Q: The target is the bacterial toxin CcdB, with the sequence: MARYDVFRNAAPRGGRDTPFLLDVQADLLSSLCTRVVVPLRLASGIPRPARTLQPCFTVGGVDVVMDTPAIVGAPVGALGERVGSLAPDGAVILAAIDLLLTGA

The starting nanobody, numbered sequentially like the target, is: EVQLQESGGGLVQAGGSLRLSCAASGSDFSKYRMGWYRQAPGKQREVVAVIYSNGNTFYVDSVKGRFTISRDNAKNTVYLQMNSLKPEDTAVYYCNVGGISGGVESEWGKGTLVTVSS

Co-folded model of the target and the binder:
Amino acid sequence: MARYDVFRNAAPRGGRDTPFLLDVQADLLSSLCTRVVVPLRLASGIPRPARTLQPCFTVGGVDVVMDTPAIVGAPVGALGERVGSLAPDGAVILAAIDLLLTGA
Amino acid sequence: EVQLQESGGGLVQAGGSLRLSCAASGSDFSKYRMGWYRQAPGKQREVVAVIYSNGNTFYVDSVKGRFTISRDNAKNTVYLQMNSLKPEDTAVYYCNVGGISGGVESEWGKGTLVTVSS
């Protein structure tokens, strides 16, 4: 598994519609038993995503929003099937995380 | 069967302008992110500008205020207007379209060379 990989959410939560998880952890740290992930929520649940903080993507034909404020450490076992990579969007993803963490 | 064709590259003097075009064929890309990336000799490919299906854009800091990305969904085409070009903008520019046939995998064009002379 690599940074910017997208996984199915193996541990779905009641009351929340989060089909995918975005891996944002550095590749050098891949031996850890956890990954830092950002939920990719259905876009229908966030009709006005924050411009830089909550970028939008299309994953498997589904419109999703990167819900950056919900960034979390997840056990590797909570990651389902790998469905692809958002590596070409890496700069957009990092800008959202930078905004969350530094305000800039 | 999806094909991306970049055009509009060439040689230009510093301070000049170029407009890149990328025509996508084989599918309707109106719901997908389209973008421009570049690779200078000896460097890794980097993002230049991206335009999302909702119209939101992203630019790398070094091109903000100088480059403008736009899209024409009726023509399946993304454009990059490059103004106030600098020698450091010299690179092969690649078009990229994200997520085709339901995947998150992306498609890359063949690239168009932009050379900016001082």

A: All structures and outcomes here are computed by a model, so they are plausible but untested.

Q: The first candidate is S101G, in the binder's CDR3, where the serine has no steady contact with CcdB. What happens?

A: It is predicted to bind better and becomes the reference. The glycine only grazes target G60, G61 and V83, but binder I100 now rests against target S85 and L86, while binder E105 loses its salt bridge to target R82. Glycine's flexibility may let the loop settle closer.

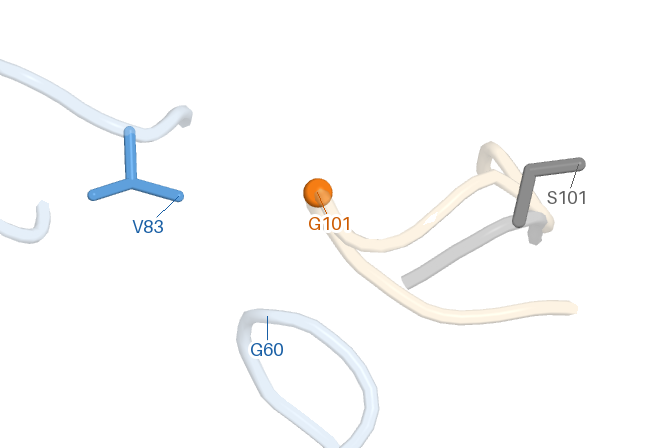
S101G near target G60 and V83, with old side chains gray, new ones orange and target residues blue. These views use one predicted model apiece and draw its polar contacts as dashes; the description keeps to bonds found in a majority of the models.

Q: What about N96Q, at a CDR3 asparagine that just brushes target P88?

A: This is expected to hurt. The glutamine brushes P88 too. Elsewhere, binder Y52 loses its hydrogen bond to target D89, although binder R33, Y52 and F58 gain some packing. The longer side chain may nudge its neighbors out of place.

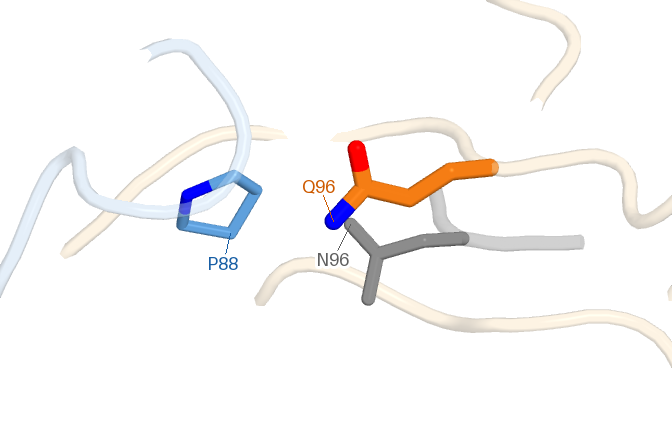
N96Q beside target P88.

Q: In CDR2, binder Y52 lies against target F57, D89 and V92 and hydrogen-bonds to D89. How does Y52F fare?

A: It is predicted to improve binding and joins the reference. The phenylalanine sits against target P55 and V92. Binder F58 also reaches target A95, and binder I100 gains a backbone hydrogen bond with target T58. Without its hydroxyl, the ring probably settles more comfortably among nonpolar groups, outweighing the lost bond.

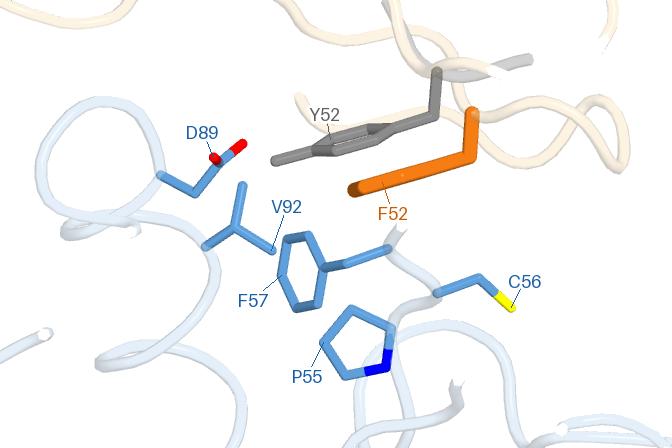
Y52F among target P55, C56, F57, D89 and V92.

Q: Binder N54, also in CDR2, lightly touches target P49 and C56. What does N54Y do?

A: The candidate is predicted to bind much worse, even though the tyrosine and binder F52 both press against C56. The contacts don't explain the loss, but the CDR2 turn may need asparagine's small size or backbone preferences.

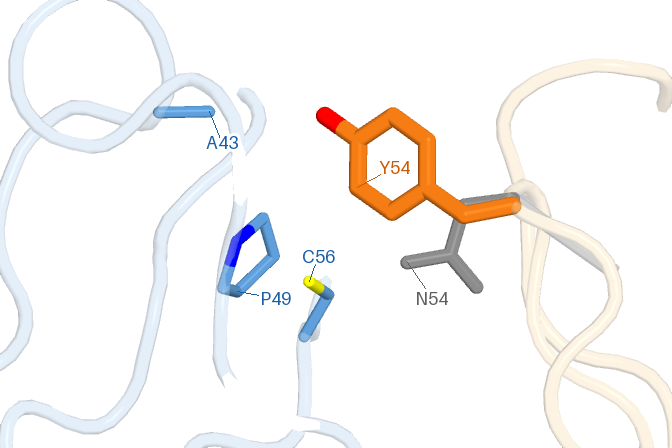
N54Y near target A43, P49 and C56.

Q: And T57E, where the binder's CDR2 threonine grazes target R51?

A: The edit is predicted to be neutral, so the reference stands. Glutamate also just grazes R51, forming no salt bridge. An opposite charge nearby seems to offer little unless the two groups actually pair.

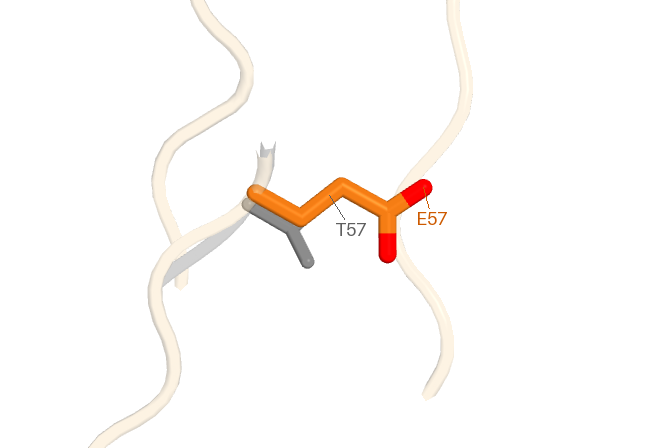
T57E, with no target residue close enough to be drawn.

Q: What does N54L make of the asparagine's light contact with target P49 and C56?

A: It is expected to hurt badly. The leucine and binder F52 lean on C56, and binder Y37 and S53 gain hydrogen bonds to target D89 and D63, respectively. However, F52 leaves target V92. As with tyrosine, a bulkier, greasier residue may distort the turn and shift the neighboring ring.

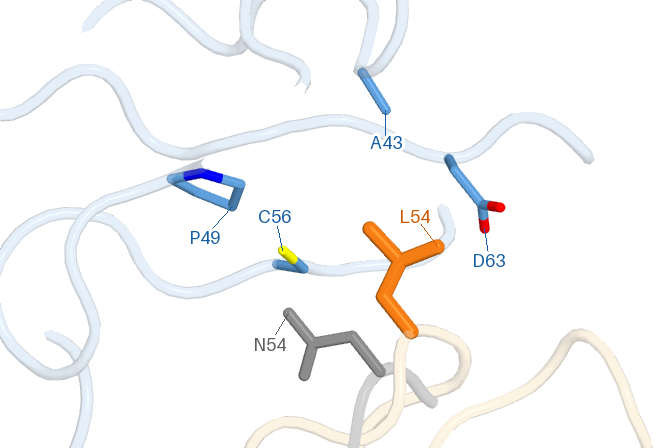
N54L near target A43, P49, C56 and D63.

Q: F52I/T57S changes the binder's ring against target P55 and V92, along with the threonine grazing target R51. What is the result?

A: The pair is predicted to impair binding severely, and no reliable pose emerges. Losing the ring is the likelier cause, since position 57 tolerates glutamate, but neither edit is tested alone.

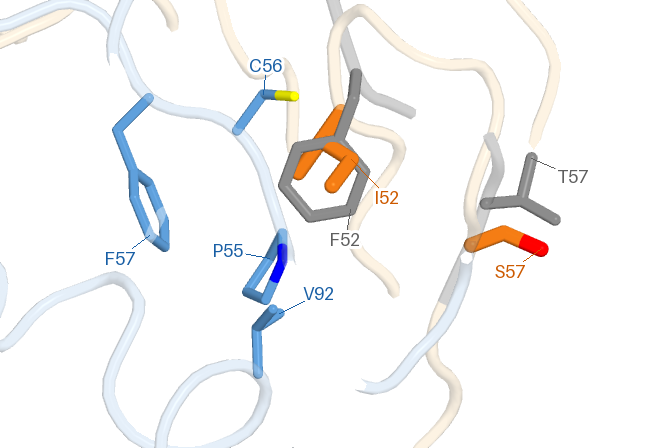
F52I/T57S, with target P55, C56, F57 and V92.

Q: Binder Y32, in CDR1, rests on target T58, while binder N96 brushes target P88. How does Y32H/N96S do?

A: Binding is predicted to be far worse. Neither new residue keeps a steady contact. Binder Y37 trades its hydrogen bond to the P88 backbone for one to target D89, and binder I100 loses a backbone bond with target G60. The disturbance seems to spread, and either edit could be responsible.

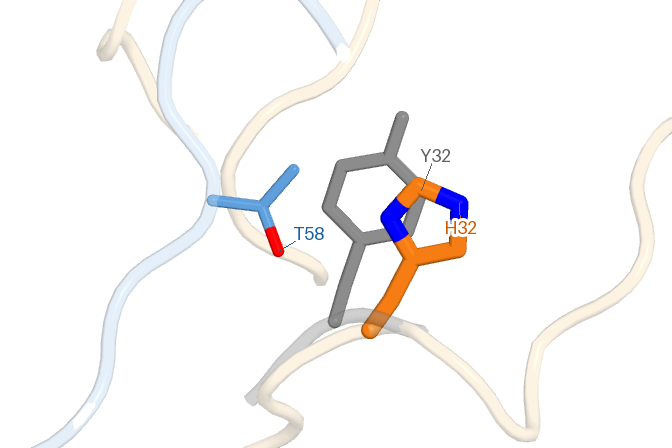
Y32H beside target T58.

Q: Binder F58, in CDR2, covers target A91, V92 and A95. What happens with F58Q?

A: That is predicted to be strongly deleterious. The pose shifts, with the glutamine hydrogen-bonding to the backbone of target C56. Binder K31, R33 and Y37 lose their respective bonds to target T58, D89 and P88, though R33 and Y37 find other contacts. The ring probably anchors the binder on this nonpolar helix face, as a polar amide cannot.

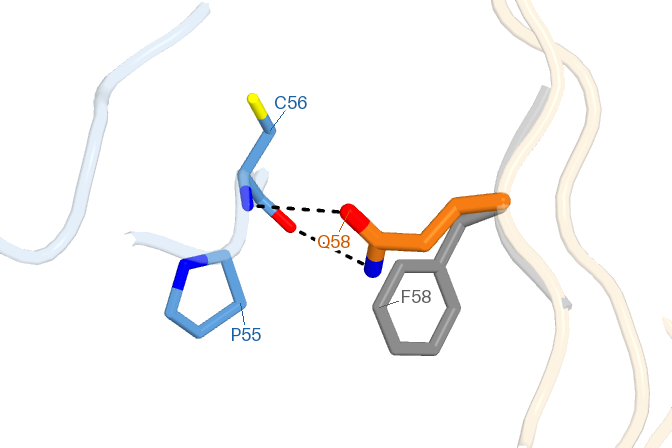
F58Q near target P55 and C56.

Q: How about N96T, at the asparagine that skims target P88?

A: It is expected to hurt greatly, leaving no dependable pose. Such a faint contact cannot explain that. Since every replacement here appears in a poorer candidate, asparagine may support the base of CDR3 and the side chains around it.

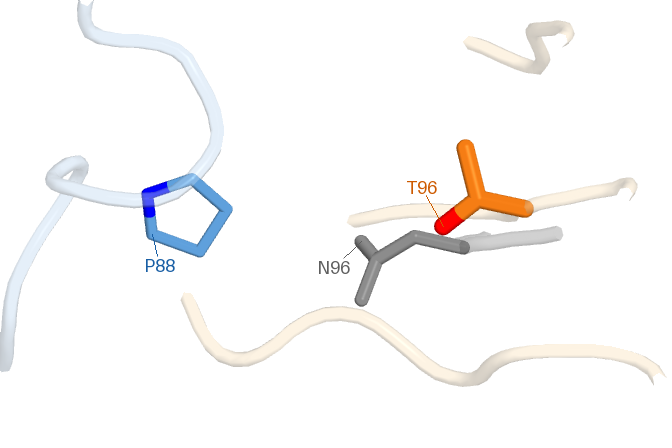
N96T beside target P88.

Q: What does F52L do, in place of the binder's ring against target P55 and V92?

A: It is predicted to bind far worse. Leucine keeps P55 but loses V92, and a new contact between binder I100 and target V83 doesn't compensate. Hydrophobicity alone seems insufficient, as spanning this site may take a broad, flat ring.

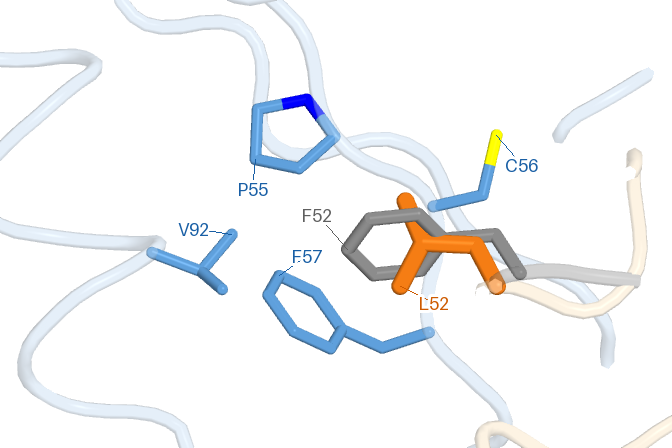
F52L among target P55, C56, F57 and V92.

Q: Y32N replaces the binder's tyrosine resting on target T58. What is the effect?

A: Binding is predicted to stay about the same, and the reference is kept. The asparagine only skims T58, while binder I100 picks up target V83. This ring looks dispensable, which suggests, without proving it, that N96S is the costlier half of Y32H/N96S.

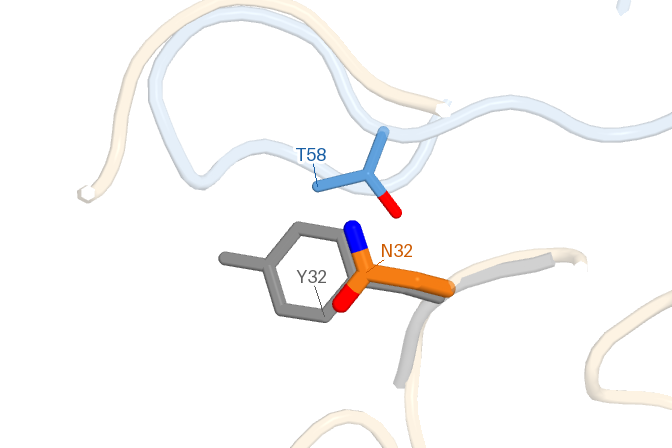
Y32N beside target T58.

Q: And F52K, at the phenylalanine touching target P55 and V92?

A: The predictions have it impairing binding heavily, with no trustworthy pose. Lysine lacks the ring and would probably bring a charge into largely nonpolar surroundings.

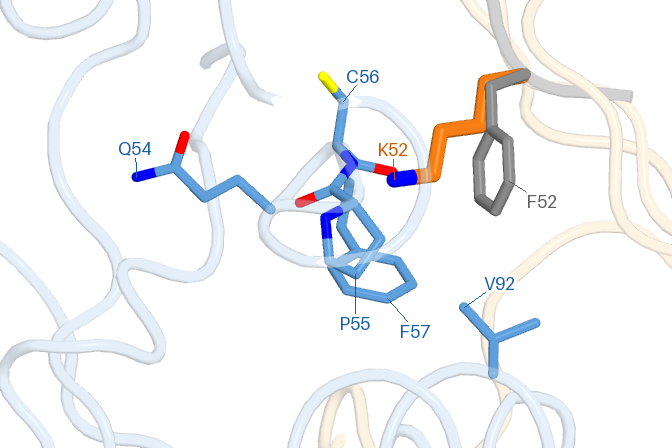
F52K laid onto the reference pose, with target Q54, P55, C56, F57 and V92.

Q: Binder N56, in CDR2, lies against target R51. Binder I100, in CDR3, contacts target V6, V59, G84, S85 and L86, and forms backbone hydrogen bonds with target T58 and G60. What does N56H/I100A do?

A: It is predicted to be beneficial, and both edits enter the reference. The histidine stays against R51. The alanine gives up V6 and V59 but keeps the rest, and binder G101 gains a backbone hydrogen bond with target V83. A smaller side chain may let CDR3 pair more closely with the target's backbone, and histidine may stack well on arginine, but the credit cannot be divided.

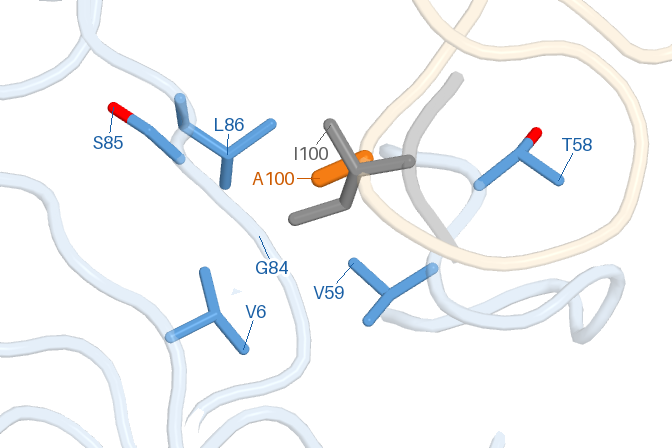
I100A among target V6, T58, V59, G84, S85 and L86.

Q: What about G101R, at the glycine whose backbone now bonds to target V83?

A: The candidate is predicted to bind worse. Arginine makes no lasting contact, the V83 bond disappears, and binder A100 lets go of target L86. As with the original serine, a side chain here probably hinders the loop's close approach.

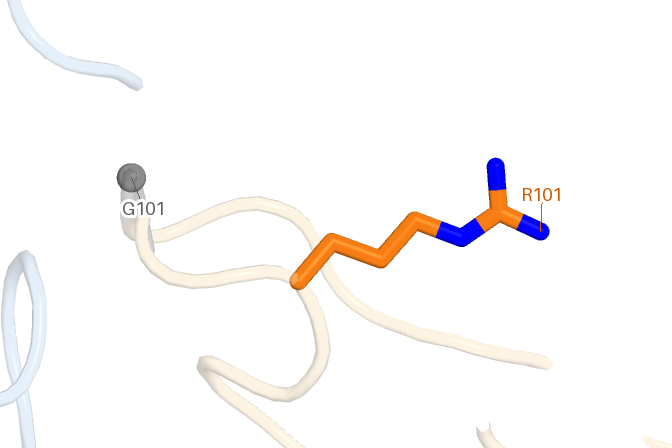
G101R, with no target residue close enough to be drawn.

Q: F52V puts valine where the binder's ring meets target P55 and V92. How does it fare?

A: It is expected to hurt a great deal. Valine touches target C56 instead, and binder Y37 no longer lies against target P88. The short branched side chain probably cannot fill the ring's space.

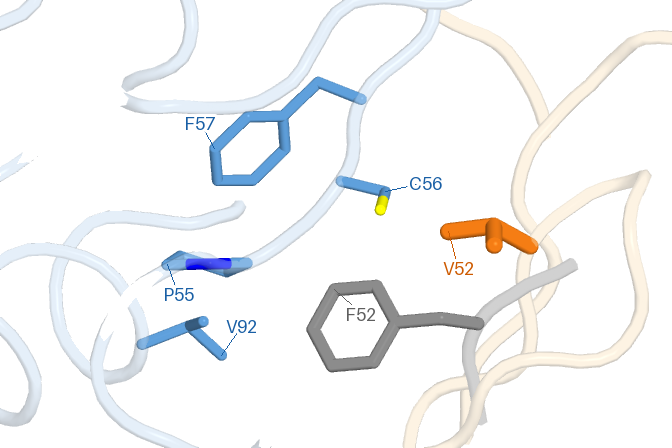
F52V among target P55, C56, F57 and V92.

Q: F52L/A100L changes that same ring, plus the binder's alanine that contacts target G84, S85 and L86 and bonds to the backbone of target T58 and G60. What follows?

A: Much worse binding is predicted, and no credible pose is found. F52L is already costly alone in an earlier reference. Leucine at 100 may add crowding, but isoleucine is accommodated there, so its share is uncertain.

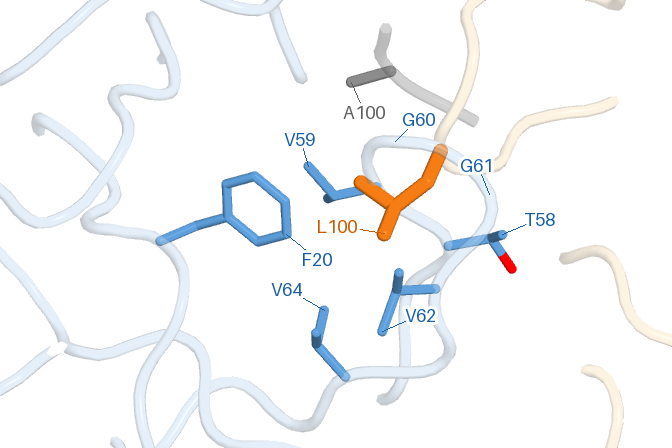
A100L laid onto the reference pose, with target F20, T58, V59, G60, G61, V62 and V64.

Q: F58I/G101R replaces the binder's ring over target A91, V92 and A95, and its glycine bonded to target V83. What is the outcome?

A: The combination is predicted to be severely deleterious, with no convincing pose. G101R alone is milder, so losing the ring likely adds to the damage, consistent with F58Q.

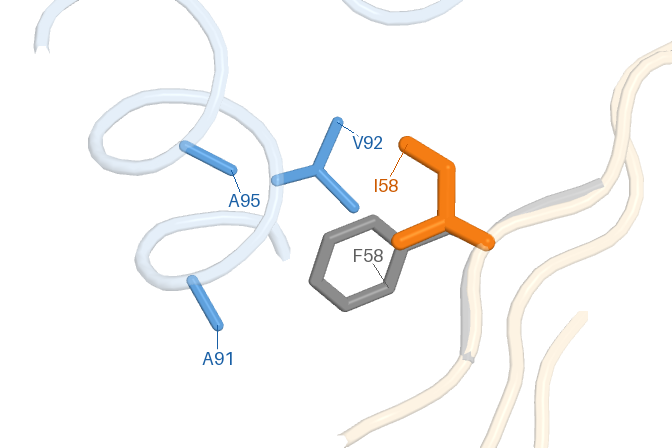
F58I laid onto the reference pose, with target A91, V92 and A95.

Q: Which design comes out best overall?

A: The one carrying Y52F/N56H/I100A/S101G, which is predicted to bind far better than the start. Its sequence is: EVQLQESGGGLVQAGGSLRLSCAASGSDFSKYRMGWYRQAPGKQREVVAVIFSNGHTFYVDSVKGRFTISRDNAKNTVYLQMNSLKPEDTAVYYCNVGGAGGGVESEWGKGTLVTVSS

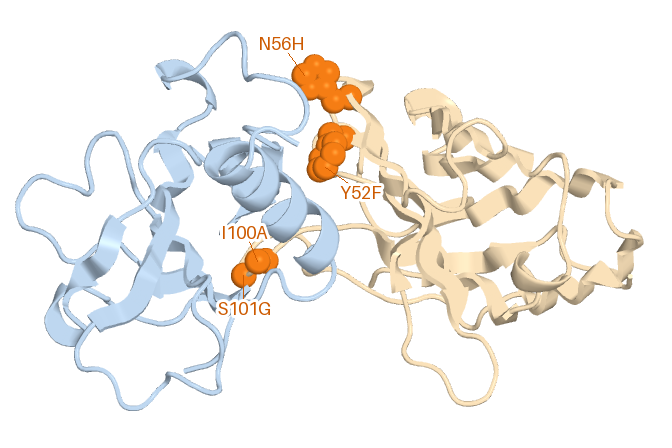
The final complex, with the target pale blue, the binder pale orange and side chains that differ from the start as orange spheres.

Q: What does CcdB want from a binder?

A: The predictions favor two aromatic anchors: binder F52 against target P55 and V92, and binder F58 over target A91, V92 and A95. Binder V47 and V50 extend that nonpolar patch. Beside it, binder Y37 and W108 meet target P88, and binder R33 forms a salt bridge with target D89.

They also favor a slim, flexible CDR3 that bonds through its backbone: binder A100 to target T58 and G60, binder G101 to target V83, and binder G102 to target G61. Glycine suits position 101, while alanine at 100 and histidine at 56 are supported only as a pair.

Binder positions 32 and 57 each tolerate a substitution without predicted gain. The predictions argue against replacing either anchor with an aliphatic or polar residue, putting arginine at 101, or changing binder N54 and N96, which seem to matter despite hardly touching the target.